# Side-chain swaps in a nanobody against carboxymuconolactone decarboxylase

The target is a bacterial carboxymuconolactone decarboxylase.

Target sequence: MSLTKTQQHLAALAAASAGGDQDALARHLHAAFGADGLTVQQAQSALEQLYAYCGFPRSLNALTTLMNVVEERKESGKPAHEGQPPSPLPAGDMAERGRILREELVGHPVGGALAAFAPRSDYYLTAHLFGDIFSDDRLTHQERETITIAALSTLDGVANQLASHIAIAKNIGLDDEAVLEIQQIAKQ

Starting nanobody, numbered sequentially along the chain: EVQLVESGGGLVQPGRSLTLSCAASGFTLDGLVTGWYRQAPGKQRELVAAILKKGERYADSVKGRFTISRDNAKNSIYLQMNSLRPEDTALYYCAARDVADPRKDYWGQGTQVTVSS

In silico complex, binder last:
């Protein structure tokens, strides 16, 4: 299974953003909007997600670039479809919701020694990333794992996390060919 | 048209048992994360039990008393509730969720369970 056009754009955005290359990000955003392969809402959701992998500074810089690209395109009469805003978050405890999703995606119970050692960090991962962000319906979970794998493929020192997210991607229908394509896009 | 319809709620005395049923129509439960949630007055909705690919999960407050099951042939899930307590009183919801697509997050309307003398 090969990547969709939207997944290809998301991988390119994620890699440029994780690498801190705002000029490349701007070019990728213009290309994605020009091809009508991504909406503003989808791009926003993708770049919001990045804080979990490359920190708020890189995520906020990327969101600023997105904002500027959208404004530039509006002023020059070029299309950038807004897309659908997110649905309200589901009722209930986001840590509980995130734990159920995380365990299903990973394919086994989660927790262990690190979670016991650093329970606040584990709570942020579970409630916010897997709860709040993965409940945001502007992107599918396959699209979110495309973003994550692309971002992690550009970072040093995250081999275990990259391996975990590749396993998650396969559990939700991204095959080896798709994963290789994501990593090729991330190499530029 | 996609629906989850709960049934089997009611008034029951403490210590008794009750079985909740949930039938899905318009989509197939097999392959989805499915579960039962409950909401007591003034409280946030909480997980009771869920079926994942690799096993079942239960809230601590119901472990050993409640059992979740799924019948793919009937496209239904069930909650067997034994040794009921007044604190189990709540509106019980059936839910099904596709791990690949957050837009496929389905909820029933709920069935009331009241445990009282």
């Amino acid at each position: 299974m090969s990547l969709t056009k939207t997944q290809q754009h998301l991988a390119a955005l994620a890699a440029a953003s994780a690498g801190g290359d705002q000029d490349a990000l701007a070019r990728h955003l213009h290309a994605a909007f020009g091809a009508d392969g991504l909406t503003v809402q989808q791009a926003q959701s993708a770049l919001e997600q990045l804080y979990a992998y490359c920190g708020f500074p890189r995520s906020l810089n990327a969101l600023t670039t997105l904002m500027n690209v959208v404004e530039e395109r509006k002023e020059s009469g070029k299309p950038a479809h807004e897309g659908q805003p997110p649905s309200p978050l589901p009722a209930g405890d986001m840590a509980e919701r995130g734990r159920i999703l995380r365990e299903e995606l990973v394919g086994h119970p989660v927790g262990g020694a690190l979670a016991a050692f650093a329970p606040r960090s584990d709570y942020y991962l579970t409630a916010h990333l897997f709860g709040d962000i993965f409940s945001d319906d502007r992107l599918t979970h396959q699209e979110r794992e495309t973003i994550t794998i692309a971002a992690l493929s550009t970072l040093d020192g995250v081999a275990n996390q990259l391996a975990s997210h590749i396993a998650i991607a396969k559990n939700i229908g991204l095959d080896d060919e798709a994963v290789l394509e994501i990593q090729q896009i991330a190499k530029q | 048209e996609v629906q989850l319809v709960e049934s089997g709620g009611g008034l029951v005395q403490p210590g008794r048992s009750l079985t909740l049923s949930c039938a899905a129509s318009g989509f197939t439960l097999d392959g989805l994360v499915t579960g039962w949630y409950r909401q007591a007055p003034g409280k946030q909705r909480e997980l009771v039990a869920a079926i994942l690919k690799k096993g079942e999960r239960y809230a601590d407050s119901v472990k050993g008393r409640f059992t979740i099951s799924r019948d793919n042939a009937k496209n239904s899930i069930y909650l067997q509730m034994n040794s009921l307590r007044p604190e189990d009183t709540a509106l019980y919801y059936c839910a099904a969720r596709d791990v690949a697509d957050p837009r496929k997050d389905y909820w029933g309307q709920g069935t009331q369970v009241t445990v009282s003398s």

All structures and binding effects described here are computed, not measured.

## Round 1: R97E and D105K

In the binder's CDR3, R97 lies against target L101 and the like-charged target R97, with which binder D105 forms a salt bridge. Reversing both charges with R97E and D105K ranks lower than the start, which remains the running best. E97 takes over the salt bridge, but K105 now sits near target R97, so the repulsion is probably just relocated.

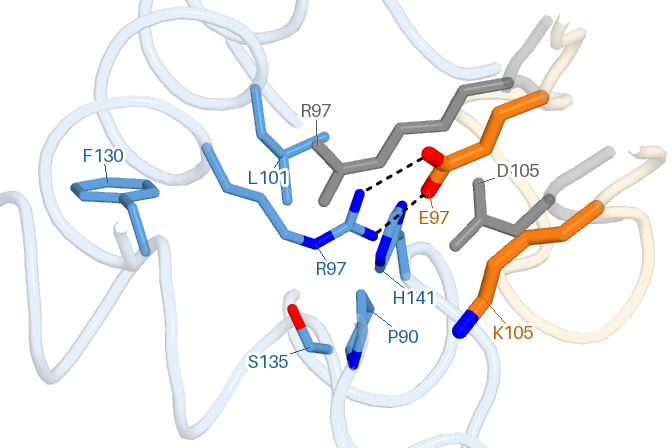
R97E and D105K near target R97 and L101, with old side chains gray, new ones orange and target residues blue. Throughout, dashed lines are the polar contacts of just the one model drawn; the text goes by what most predictions agree on, which may be fewer bonds.

## Round 2: K53R

K53R replaces a CDR2 lysine whose backbone hydrogen-bonds to target E104. The swap outperforms the start in silico and becomes the running best. Arginine keeps that bond, packs against E104, forms a salt bridge with it and hydrogen-bonds to its backbone. The longer reach of the guanidinium group likely allows this fuller engagement.

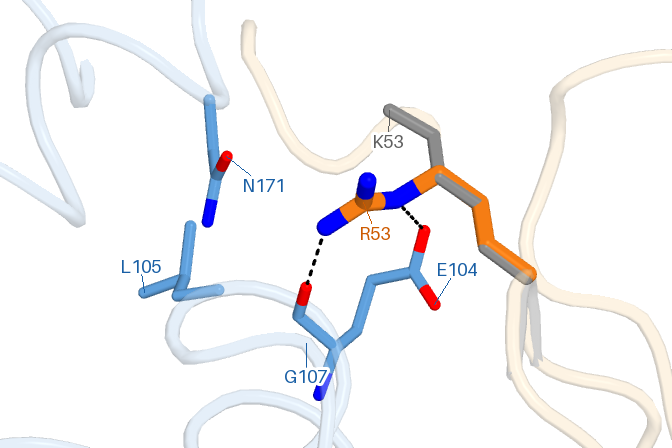
K53R with target E104, L105, G107 and N171.

## Round 3: P102N and D105E

P102N replaces a CDR3 proline resting on target D137, T140 and H141, while D105E lengthens the acid paired with target R97. The ranking is essentially unchanged, and neither swap is kept. N102 hydrogen-bonds to the backbone of target F134 and D136 but leaves T140, and E105 preserves the salt bridge. Gains and losses may cancel.

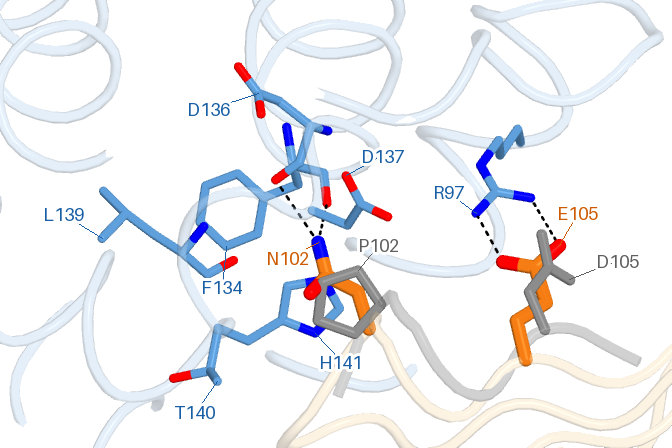
P102N and D105E with target R97, F134, D136, D137 and H141.

## Round 4: K54E and A100G

K54E reverses a CDR2 charge beside target G107, and A100G trims a CDR3 residue bonded backbone to backbone with target H141. The pair ranks far lower than the running best. The binder docks differently, with E54 against target K170 and G100 only grazing T140. The new charge, a more flexible loop or both could be responsible.

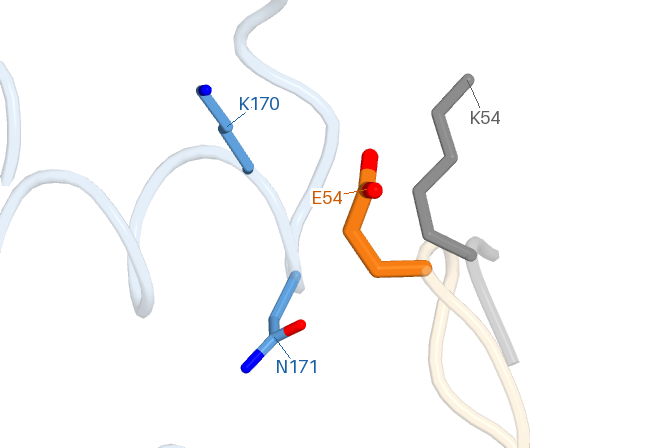
K54E near target K170 and N171, with the old binder laid onto the new pose.

## Round 5: R53M

R53M exchanges the arginine paired with target E104 for an uncharged chain. It underperforms badly in silico, and no reliable pose emerges. Methionine is long but cannot form a salt bridge, which suggests that this site needs positive charge as well as reach.

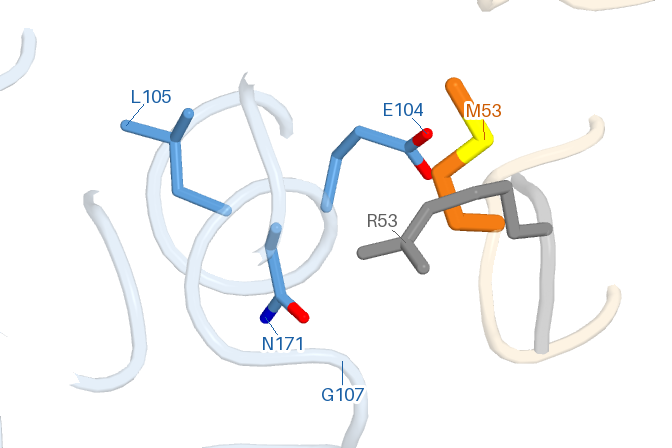
R53M laid onto the earlier design's pose, near target E104 and N171.

## Round 6: L52Y

L52Y enlarges a CDR2 leucine nestled among target I100, E103 and E104. The variant ranks far below the running best and cannot be placed on the target with confidence. An aromatic ring may be too bulky for the space against this helix.

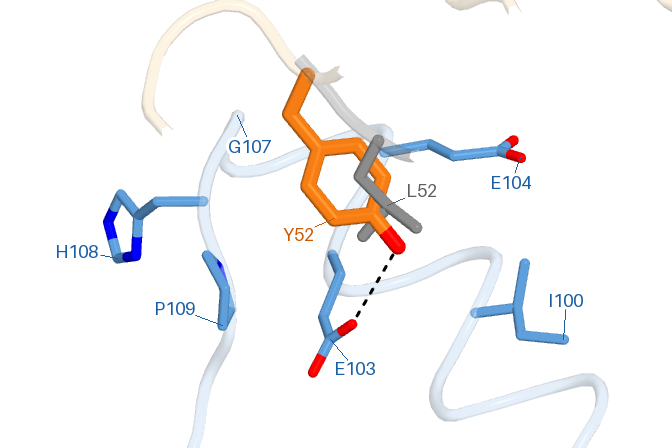
L52Y with target I100, E103 and E104.

## Round 7: R57N

R57N shortens a CDR2 arginine that touches target I100 and forms a salt bridge with E103. A large drop in rank follows. Asparagine still reaches I100 but offers E103 only a hydrogen bond, apparently a poor substitute for the charge pair.

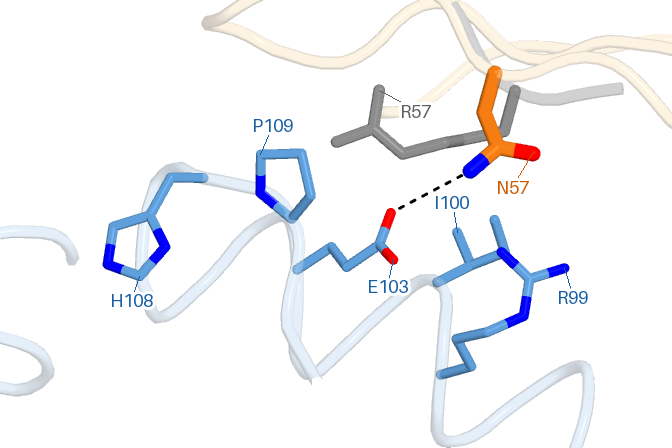
R57N with target R99, I100 and E103.

## Round 8: R53K and D101N

R53K restores lysine opposite target E104, and D101N neutralizes a CDR3 residue that only brushes target H141. Together they underperform the running best in silico. K53 retains just its backbone hydrogen bond, N101 finds no stable partner, and binder A100 loses its bond to H141. Given round 2, the lysine probably contributes, while the effect of D101N is unresolved.

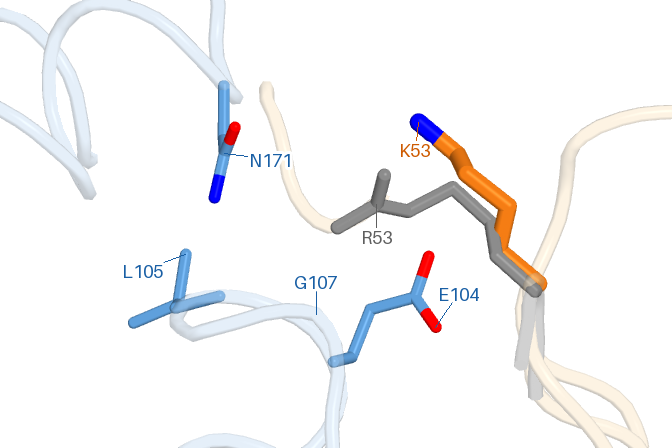
R53K with target E104, L105, G107 and N171.

## Round 9: R97H

R97H replaces the binder arginine lying against target R97 and L101. It ranks about level with the running best and is not carried forward. Histidine makes only glancing contact with target R97, so relief from charge repulsion may offset the lost packing.

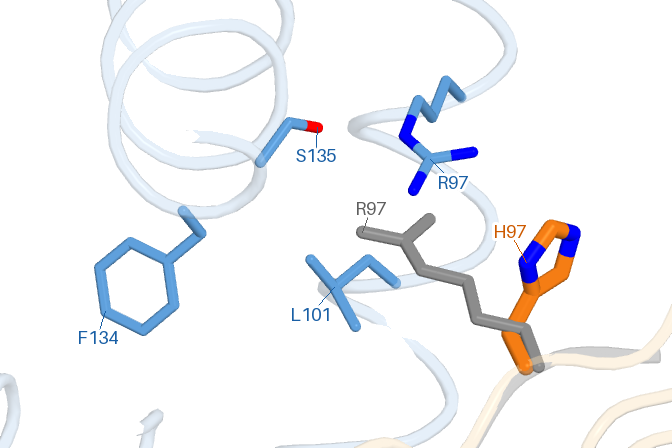
Binder R97H with target R97, L101, F134 and S135.

## Round 10: R53Y and P102A

R53Y removes the arginine that engages target E104, and P102A removes the proline on target D137, T140 and H141. This design ranks far lower, with no dependable pose. Losing the charge at binder position 53 is a plausible cause, as with methionine, although P102A may also contribute.

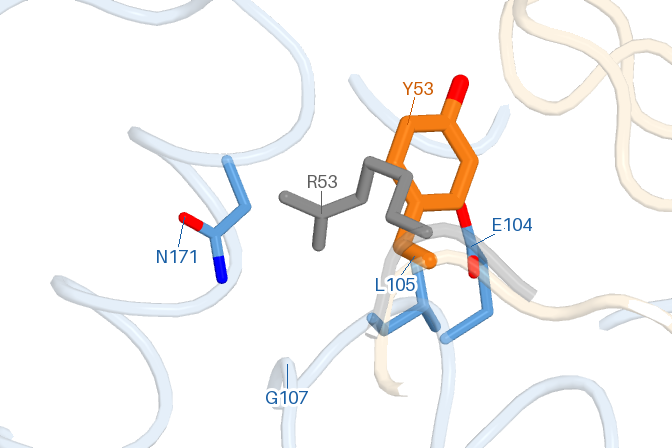
R53Y laid onto the earlier design's pose, near target E104 and N171.

## Round 11: V33L

V33L extends a CDR1 valine that touches target E104. The rank hardly moves, and valine stays. Leucine contacts target I100 instead, while binder L52 loses its contact there, so packing seems to be redistributed without a net gain.

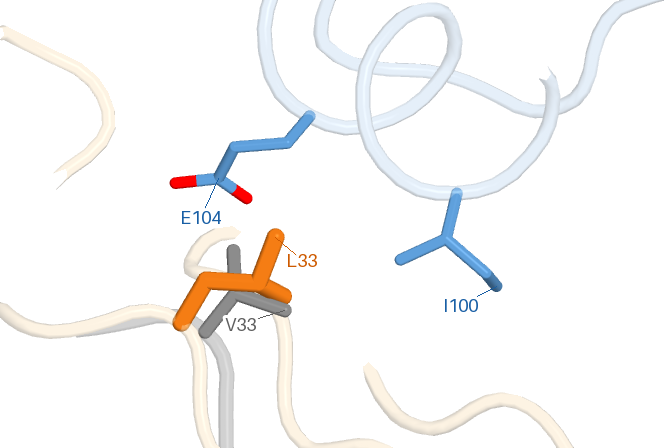
V33L with target I100 and E104.

## Round 12: L52D and P102A

L52D replaces the leucine against target I100, E103 and E104, while P102A again removes the proline beside target D137, T140 and H141. The combination underperforms by a wide margin in silico, and its placement is uncertain. Aspartate would sacrifice nonpolar packing and bring a negative charge near two glutamates, but its effect cannot be separated from that of P102A.

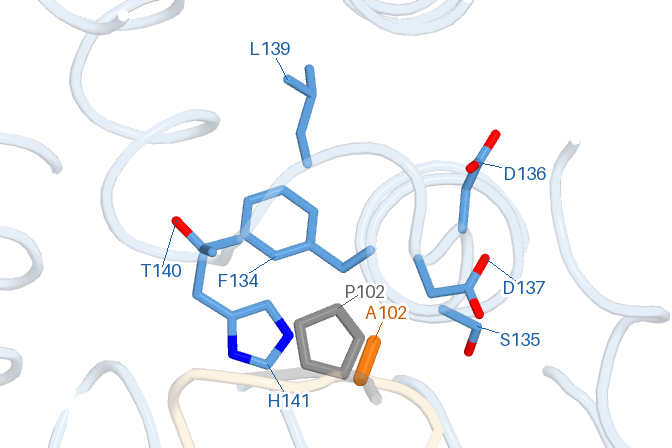
P102A with target D137, T140 and H141.

## Round 13: P102K

P102K puts a long, charged chain where proline meets target D137, T140 and H141. It ranks lower than the running best. K102 touches only H141, and the binder shifts: CDR2 gains contacts with target G107, H108 and P109, while framework Q44 and L47 lose hydrogen bonds to target G92 and E96. A compact residue may seat this loop better, consistent with the tolerated asparagine in round 3.

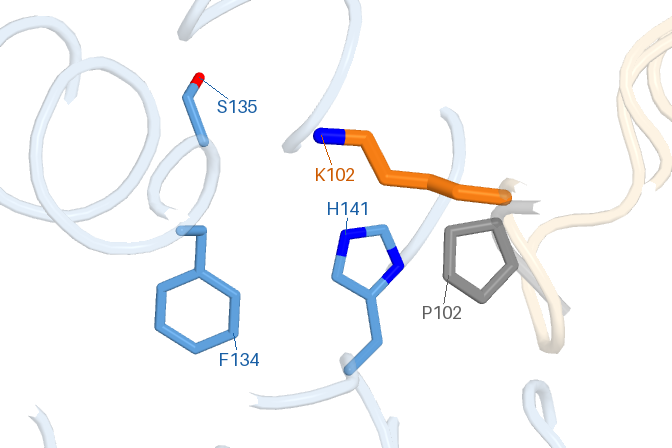
P102K near target F134, S135 and H141, with the old binder laid onto the new pose.

## Round 14: R97K

R97K keeps the charge of the binder arginine that packs against target R97 and L101. The swap underperforms in silico. Lysine stays near target R97 but loses the packing, and binder Q44 and V99 also shed contacts. Unlike histidine, it seems to retain the repulsion without compensation.

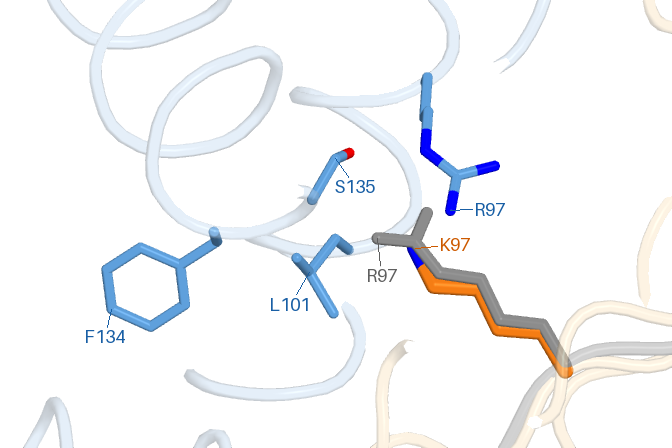
Binder R97K with target R97, L101, F134 and S135.

## Round 15: A100N and D105E

A100N adds an amide to the residue whose backbone bonds to target H141, and D105E lengthens the acid facing target R97. The pair ranks far higher and becomes the running best. N100 keeps the original bond, adds hydrogen bonds to the backbone of H141 and Q142, and packs against Q142. E105 maintains the salt bridge, and binder R53 now bonds to the backbone of target N171. The amide's new bonds are a plausible explanation, but neither swap is tested alone.

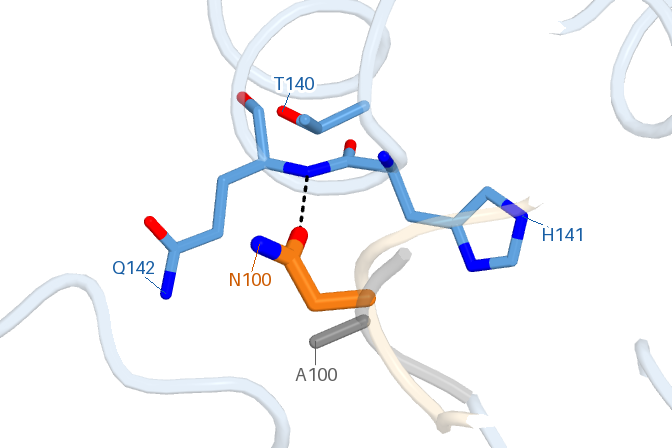
A100N with target T140, H141 and Q142.

## Round 16: R97A and N100S

R97A truncates the binder arginine against target R97, and N100S shortens the asparagine bonded to target H141 and Q142. The result ranks far below the running best and is dropped. A97 makes no lasting contact, and S100 keeps only the backbone-to-backbone bond with H141. Since round 9 tolerates losing the arginine, the missing amide may matter more, though the two effects are not separated.

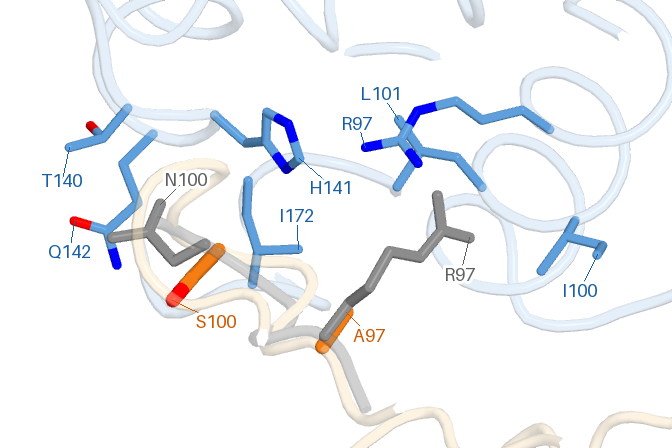
N100S and R97A with target R97, L101, H141 and Q142.

## The final design and what the target wants

The best design comes from round 15. It carries K53R, A100N and D105E, ranks far higher than the start and has a confidently predicted interface.

Final sequence: EVQLVESGGGLVQPGRSLTLSCAASGFTLDGLVTGWYRQAPGKQRELVAAILRKGERYADSVKGRFTISRDNAKNSIYLQMNSLRPEDTALYYCAARDVNDPRKEYWGQGTQVTVSS

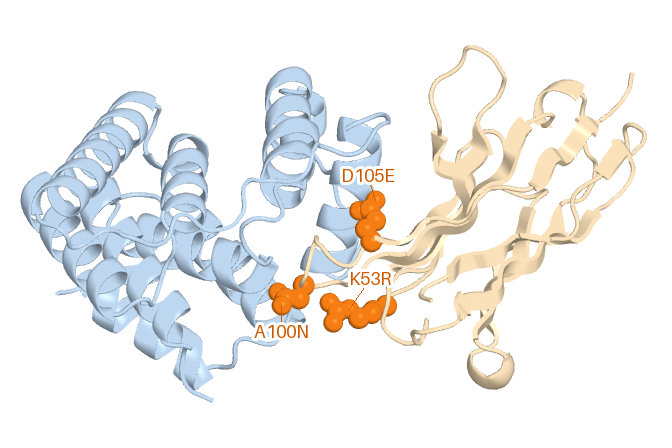
The final complex, with the target pale blue, the binder pale orange and side chains that differ from the start as orange spheres.

Against the target helix bearing I100, E103 and E104, the predictions favor a CDR2 with leucine at 52 for packing and arginines at 53 and 57 for salt bridges. In CDR3 they favor asparagine at 100, bonded to the backbone of target H141 and Q142, together with glutamate at 105 opposite target R97. Proline suits binder position 102, and 97 accepts arginine or histidine. Valine or leucine serves at 33, while framework Q44 and L47 supply contacts that no swap tests directly.

The predictions argue against uncharged residues at binder positions 53 and 57, tyrosine at 52, and lysine at 97 or 102. Acids at 52 or 54, glycine or serine at 100, alanine at 97 or 102, and reversed charges at 97 and 105 also look unfavorable, though that evidence comes only from paired swaps.